Side-chain replacements in a minibinder against a DUF1643 domain-containing protein

The starting design is a 70-residue minibinder with two helices, and it has no reliably predicted position on its target, a DUF1643 domain-containing protein. All structures and effects described here are computed from models of the binding interface, not measured.

Target sequence: MSDLVLRRSAIFSEDGVYRMRLERDFCRPGKVVAAIMVNPSKASAEIDDHTIRKWHGFSDRHSFSKVIIGNKFAYCATDIIELRHVEDAVGPDNDRHLEQIMRDADFHIVAWGRLSKLPKHLRNRWRTVVDIADRVGCRLHCFGTGIDGHPLHPLTLAYDTPIVPWEPPV

Starting binder sequence: SKQEEAEELEEKSEKAMAKLMKAYDEYIDAKAGKPSATKTEAEAEKEFKKEMKEFDKLMALLFKLEILLN

This is the structural model for those sequences.
């Protein structure tokens, strides 16, 4: 396939506990896309998890040149319930990385899933991400929204799912 | 209606999340050997997995309705 010219990178904290940024550069013409999700799992510079593989598929369908992945929370966890007992789920430098990710991209997709999957004290973090987007001046898009008005997570979505502007709930 | 069905599932999901959080806290306490733990690690893990499975069922139902509503 066309992934022979694929550049990979990721930025982790020194202890490996936080992942602030992950890139997949498809080395072709197209939009550079920021994808902002909930938290990192197992993907690294050289390892794709199922979610990152979905972004390869969406990128092929939309001819994105590069996907830059950021997260509301930089703390690496397999199950989101694990964030309940983490002292700093966001990470000490994550907001700076999110701002740079948004500035580095031409098109911005949020896809962090419904809020009710999060422990209650973490459910307002999305407001900071929106504030960053407003400061940068970028328009957020999504694959559609759940009942709570928040963007659907891409893992089980069909590749032909439309990308639409996201209107943050109040 | 589908919108009413989704709202009912949302309410059930909040209750299921509360049970899941309690079960997870009890599992973490038992695993750490805290004196306040009232369950063995095995008992707490079983309850946690049960509550996670129930929560995941509700999330899957909500996701299906959300796709239909988009």
């Amino acid at each position: 396939m066309s992934d022979l010219v694929l550049r990979r990178s990721a930025i982790f904290s020194e202890d490996g506990v936080y992942r602030m940024r992950l890139e997949r550069d498809f080395c072709r013409p197209g939009k550079v896309v920021a994808a902002i999700m909930v938290n990192p799992s197992k993907a690294s510079a050289e390892i794709d998890d199922h979610t990152i593989r979905k972004w390869h598929g969406f990128s092929d369908r939309h001819s994105f040149s590069k996907v830059i992945i950021g997260n509301k929370f930089a703390y690496c966890a397999t199950d989101i319930i694990e964030l309940r007992h983490v002292e700093d789920a966001v990470g000490p430098d994550n907001d700076r990385h999110l701002e740079q990710i948004m500035r580095d991209a031409d098109f911005h997709i949020v896809a962090w899933g419904r809020l009710s999957k999060l422990p209650k004290h973490l459910r307002n973090r999305w407001r900071t991400v929106v504030d960053i987007a407003d400061r940068v001046g970028c328009r957020l898009h999504c694959f559609g929204t759940g009942i709570d008005g928040h963007p659907l997570h891409p893992l089980t979505l069909a590749y032909d799912t439309p990308i639409v502007p996201w209107e943050p709930p109040v | 209606s589908k919108q009413e069905e989704a709202e009912e599932l949302e309410e059930k999901s909040e209750k299921a999340m509360a049970k899941l959080m309690k079960a997870y806290d009890e599992y973490i306490d038992a695993k750490a050997g805290k004196p306040s733990a009232t369950k063995t690690e095995a008992e707490a893990e079983k309850e946690f997995k049960k509550e996670m499975k129930e929560f995941d069922k509700l999330m899957a139902l909500l996701f299906k309705l959300e796709i239909l509503l988009n």

Each step makes one or two replacements in the template, meaning the best design so far.

Step 1. Binder A18, in the first helix, has no contacts that can be assigned in the starting design. What does A18D do?

Result: Predicted affinity rises, and this variant becomes the template. The binder now takes up a defined position, with D18 forming a salt bridge to target K120. Pairing a carboxylate with the positive lysine, which alanine cannot do, probably helps fix the helix in place.

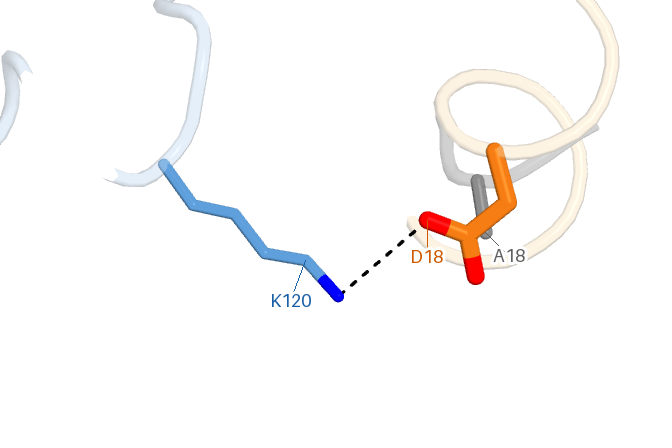
A18D beside target K120, with the old side chain in gray, the new one in orange and the target in blue. Dashes in these pictures mark polar contacts in a single prediction; the text counts only contacts that most of the models share.

Step 2. Next door, binder M17 rests against target K117. How does M17A compare?

Result: The variant scores far below the template and can no longer be placed reliably. Alanine probably leaves a gap where the long, flexible methionine supplies nonpolar contact. M17 stays.

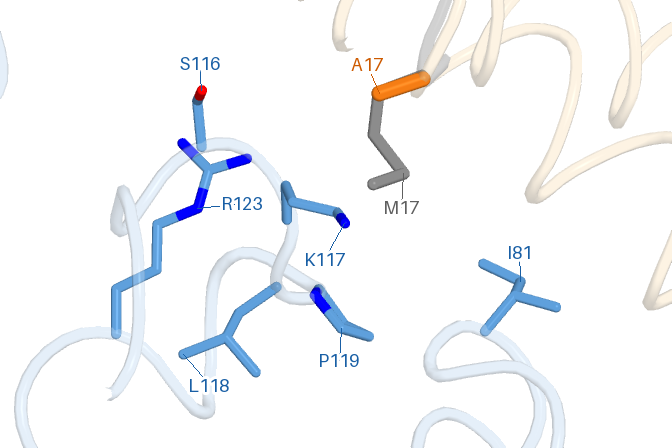
M17A overlaid on the template's pose, near target S116, K117, L118 and P119.

Step 3. Farther along the first helix, binder D25 lies against target R84, forms a salt bridge with it and hydrogen-bonds to target H85. What follows from D25G?

Result: Predicted affinity falls sharply, so D25 is retained. The model finds no dependable arrangement for the complex. Glycine can make neither polar interaction and also tends to destabilize helices, so both effects may contribute.

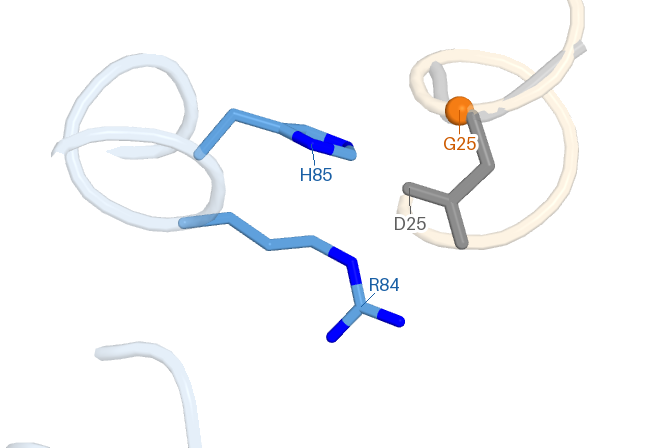
D25G overlaid on the template's pose, with target R84 and H85.

Step 4. Binder N70, in the loop at the end of the chain, hydrogen-bonds to the backbone of target T145. How does N70Y fare?

Result: It is predicted to weaken binding and is set aside. The binder's placement becomes uncertain. A small amide seems to suit this stretch of target backbone, whereas tyrosine carries its polar group at the far end of a bulky ring.

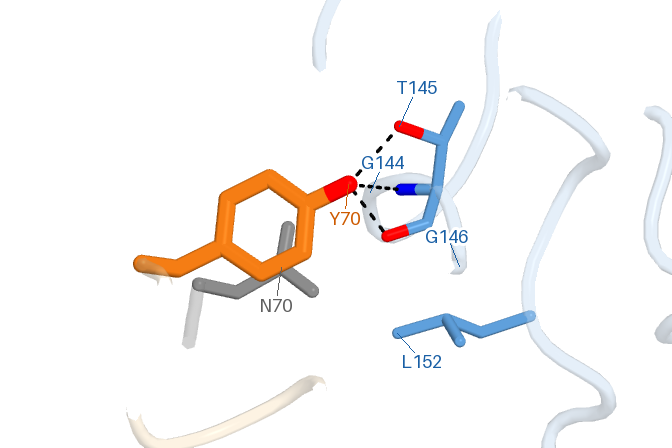
N70Y near target G144, T145, G146 and L152.

Step 5. Binder I67, in the second helix, only grazes target L152 and L157, while N70 has its bond to target T145. What happens with I67L and N70W together?

Result: The pair scores below the template, and neither is kept. No trustworthy contacts emerge. Tryptophan may share tyrosine's difficulty in standing in for the amide, but its effect cannot be separated from that of I67L.

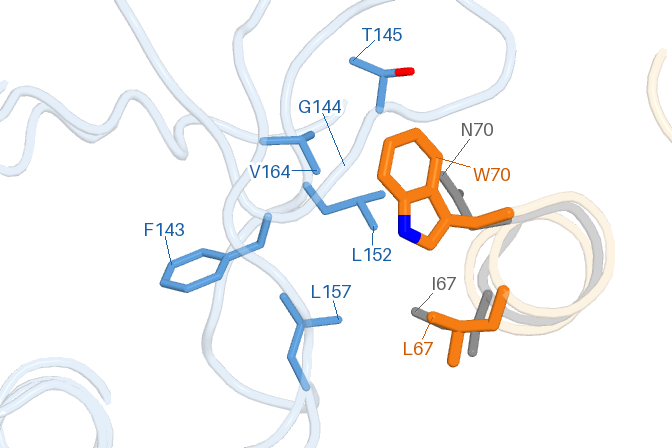
I67L and N70W with target residues including T145, L152 and L157.

Step 6. Binder Y24, in the first helix, lies across target I81, E82 and H85. What is the effect of Y24D?

Result: Predicted affinity decreases, and Y24 remains. This variant also lacks a well-defined position. Aspartate gives up the broad ring surface and would bring a negative charge near target E82, either of which could be unfavorable.

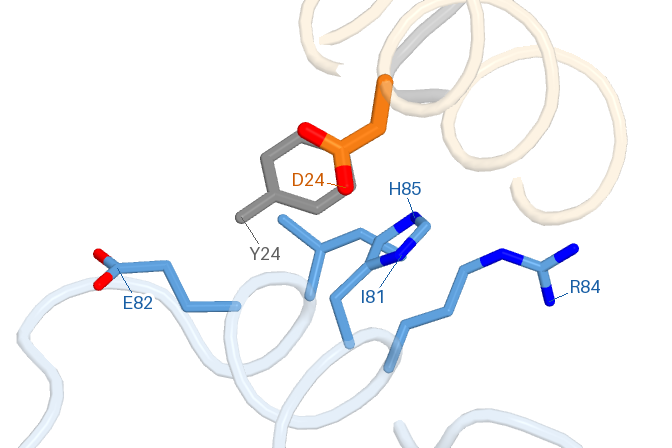
Y24D overlaid on the template's pose, with target I81, E82, R84 and H85.

Step 7. Binder M21, also in the first helix, leans on target R84. Where does M21E rank?

Result: It is predicted to bind much more tightly and becomes the template. E21 still lies against target R84, but adds a salt bridge to it and a hydrogen bond to the backbone of target K120. Glutamate appears long enough to preserve the packing while supplying a complementary charge. Elsewhere, binder E14 pairs with target K120 and binder I28 meets target H85, while binder M17 leaves target K117.

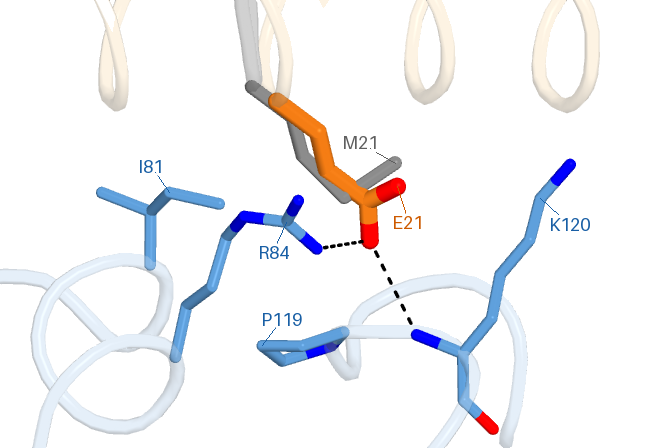
M21E among target I81, R84, P119 and K120.

Step 8. In the second helix, binder F63 makes nonpolar contact with target L152 and L157. What does F63D bring?

Result: Predicted affinity increases, and D63 is carried forward. It forms salt bridges with target R114 and K117, which apparently outweigh the ring's contact with the leucines. Binder M59 stops packing against R114, but binder E10 reaches target I147, and binder M17 settles against target L118 and P119.

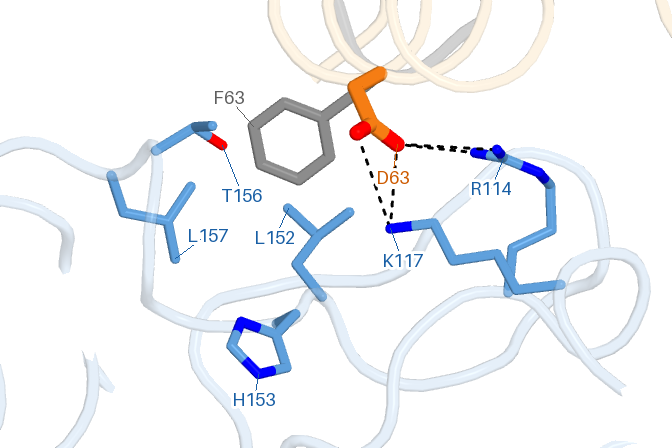
F63D with target residues including R114, K117, L152 and L157.

Step 9. Binder S13, in the first helix, has no consistent partner. Binder M59, in the second, touches target K117 and hydrogen-bonds through its own backbone to target R114. How do S13I and M59N perform together?

Result: The combination scores above the template and takes its place. I13 packs against target S116, while N59 hydrogen-bonds to R114 and stays against K117. Added nonpolar surface and a well-placed amide could each help, but neither is tested alone.

Other contacts shift too. Binder E10 gains a salt bridge to target R114 and a hydrogen bond to S116, and binder I67 rests on target L157. Binder E14 loses its bridge to target K120, while binder E66 stops packing against target I147 and is no longer close to the like-charged D148.

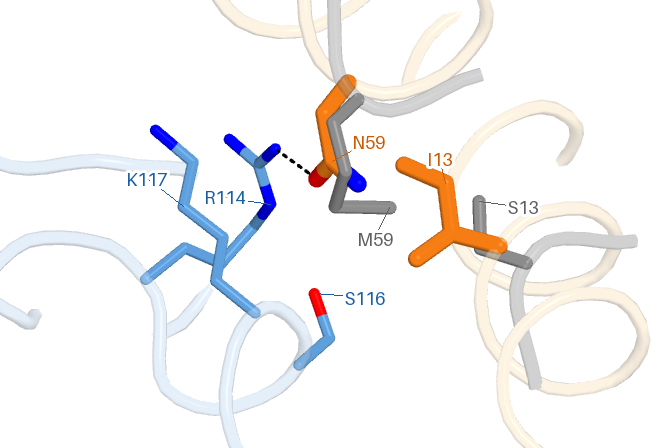
S13I and M59N with target R114, S116 and K117.

Step 10. Binder N59 contacts target R114 and K117. On the same helix, binder E66 fits against target R114, G146 and L152, with a salt bridge to R114 and a hydrogen bond to the I147 backbone. What comes of N59Y with E66L?

Result: The variant is predicted to bind far more weakly, and the template stands. Y59 still hydrogen-bonds to R114 and packs against it and K117, but L66 retains only packing with R114. Binder I13 and M17 also lose their packing. Removing the polar interactions of E66 is a plausible cause, though the bulk of Y59 may contribute.

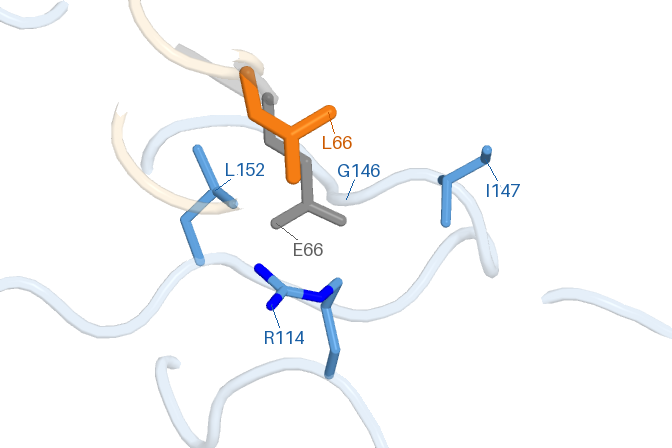
E66L near target R114, G146, I147 and L152.

Step 11. Binder F55, in the second helix, sits against target K117. How does F55V compare?

Result: Predicted affinity is about the same, and F55 stays. The shorter valine finds no lasting contact, and binder I13 and M17 lose their packing, as in step 10. These contacts may be individually modest, but the losses do not explain the even outcome.

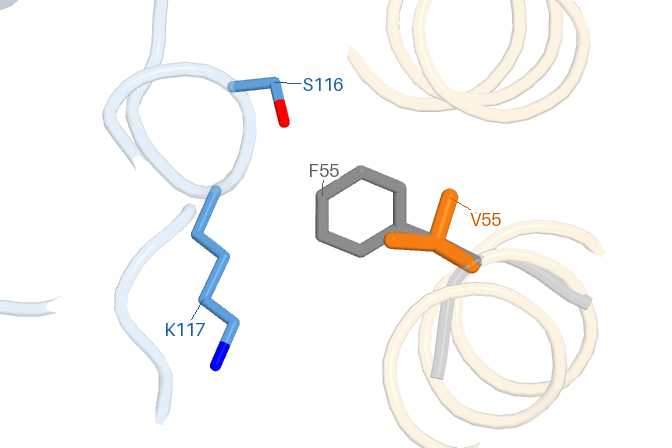
F55V beside target S116 and K117.

Step 12. Binder E14, in the first helix, forms a salt bridge with target R123. What does E14Y do?

Result: It scores roughly level with the template and is not adopted. Y14 lies against target S116 and R123, while binder E10 loses its polar links to target R114 and S116. The ring's packing may offset the lost interactions.

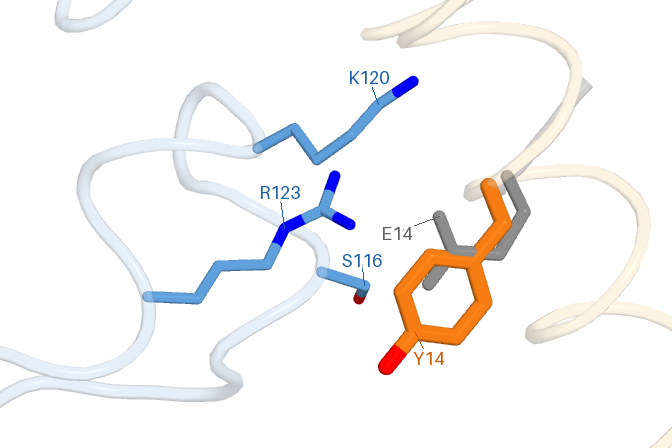
E14Y with target S116, K120 and R123.

Step 13. Near the end of the second helix, binder I67 touches target L157. What happens with I67N?

Result: Predicted binding hardly changes, so the template keeps I67. N67 hydrogen-bonds to target T156 instead, which suggests a trade of a nonpolar contact for a polar one of similar worth.

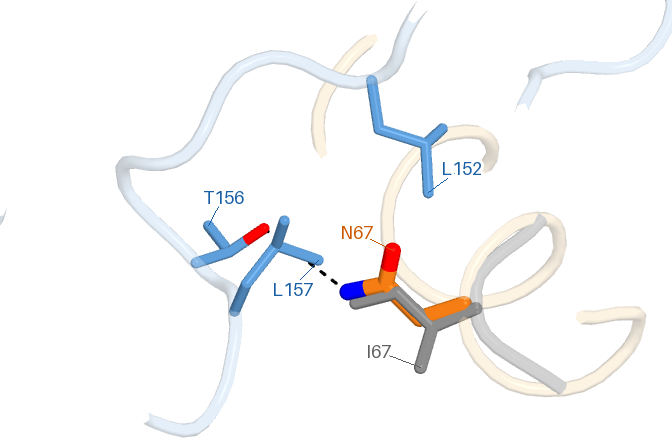
I67N near target L152, T156 and L157.

Step 14. Binder M17 lies against target L118 and P119, and binder D63 pairs with target R114 and K117. How do M17R and D63E fare together?

Result: They are predicted to weaken binding greatly, and both are dropped. The model cannot place this binder with confidence. Arginine would put a positive charge on a nonpolar patch flanked by basic residues, and the longer glutamate might misalign the salt bridges. Either or both could be responsible.

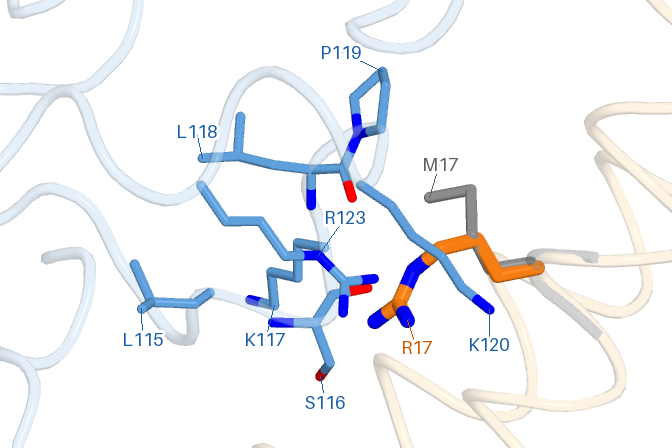
M17R overlaid on the template's pose, near target K117, L118, P119, K120 and R123.

Step 15. Binder E66 has its salt bridge to target R114, its bond to the I147 backbone and its packing around G146 and L152. What is the effect of E66D?

Result: Predicted affinity holds about steady, and E66 is retained. D66 preserves both polar interactions and the contact with G146 and L152, so the carboxylate seems to matter more than side-chain length. Binder E7 takes over from E10 against target I147.

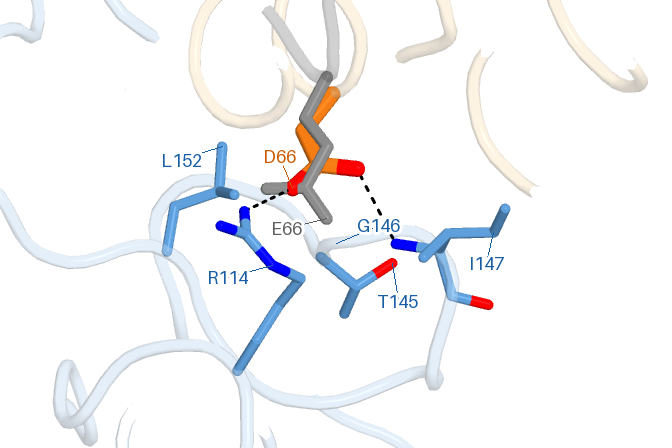
E66D with target R114, T145, G146, I147 and L152.

Step 16. Binder E21 packs and forms a salt bridge with target R84, and hydrogen-bonds to the backbone of target K120. Where does E21R rank?

Result: It scores far below the template and is discarded. No reliable placement remains. Reversing the charge probably turns attraction to R84 into repulsion, consistent with the advantage of glutamate over neutral methionine here.

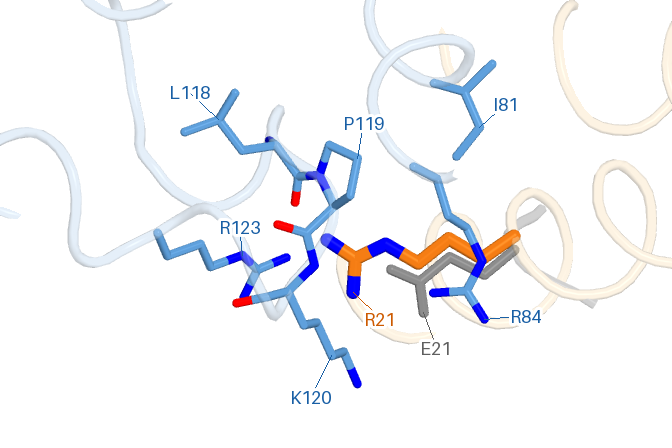
E21R overlaid on the template's pose, with target residues including R84, K120 and R123.

The best design overall is the one from step 9. It carries S13I, A18D, M21E, M59N and F63D, has a confidently modelled interface and is predicted to bind much more tightly than the start.

Final binder sequence: SKQEEAEELEEKIEKAMDKLEKAYDEYIDAKAGKPSATKTEAEAEKEFKKEMKEFDKLNALLDKLEILLN

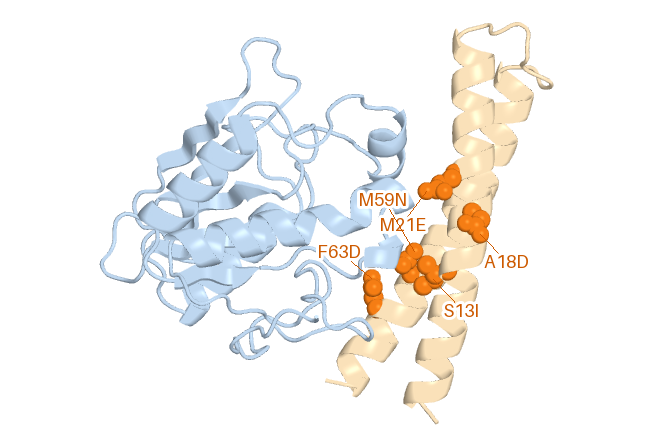
The whole final complex, with the target in pale blue, the binder in pale orange and side chains that differ from the start as orange spheres.

Above all, the predictions favor acidic side chains facing this target's arginines and lysines. On the binder's first helix, D18 pairs with target K120, and E21 and D25 with target R84. On the second, D63 and E66 converge on target R114, with D63 also reaching target K117. Either acid serves at position 66.

Among these charges, the predictions favor substantial packing side chains: binder M17 against target L118 and P119, and binder Y24 across target I81, E82 and H85. Binder I13 and N59 are favored as a pair, and asparagine suits position 70 beside the target backbone. There is more freedom at binder positions 14, 55 and 67, which tolerate tyrosine, valine and asparagine, respectively.

The predictions argue against cutting back the side chain at binder position 17 or 25, and against aspartate at 24, a positive charge at 21 or a large aromatic ring at 70. They also disfavor M17R with D63E and N59Y with E66L, though these are assessed only as pairs.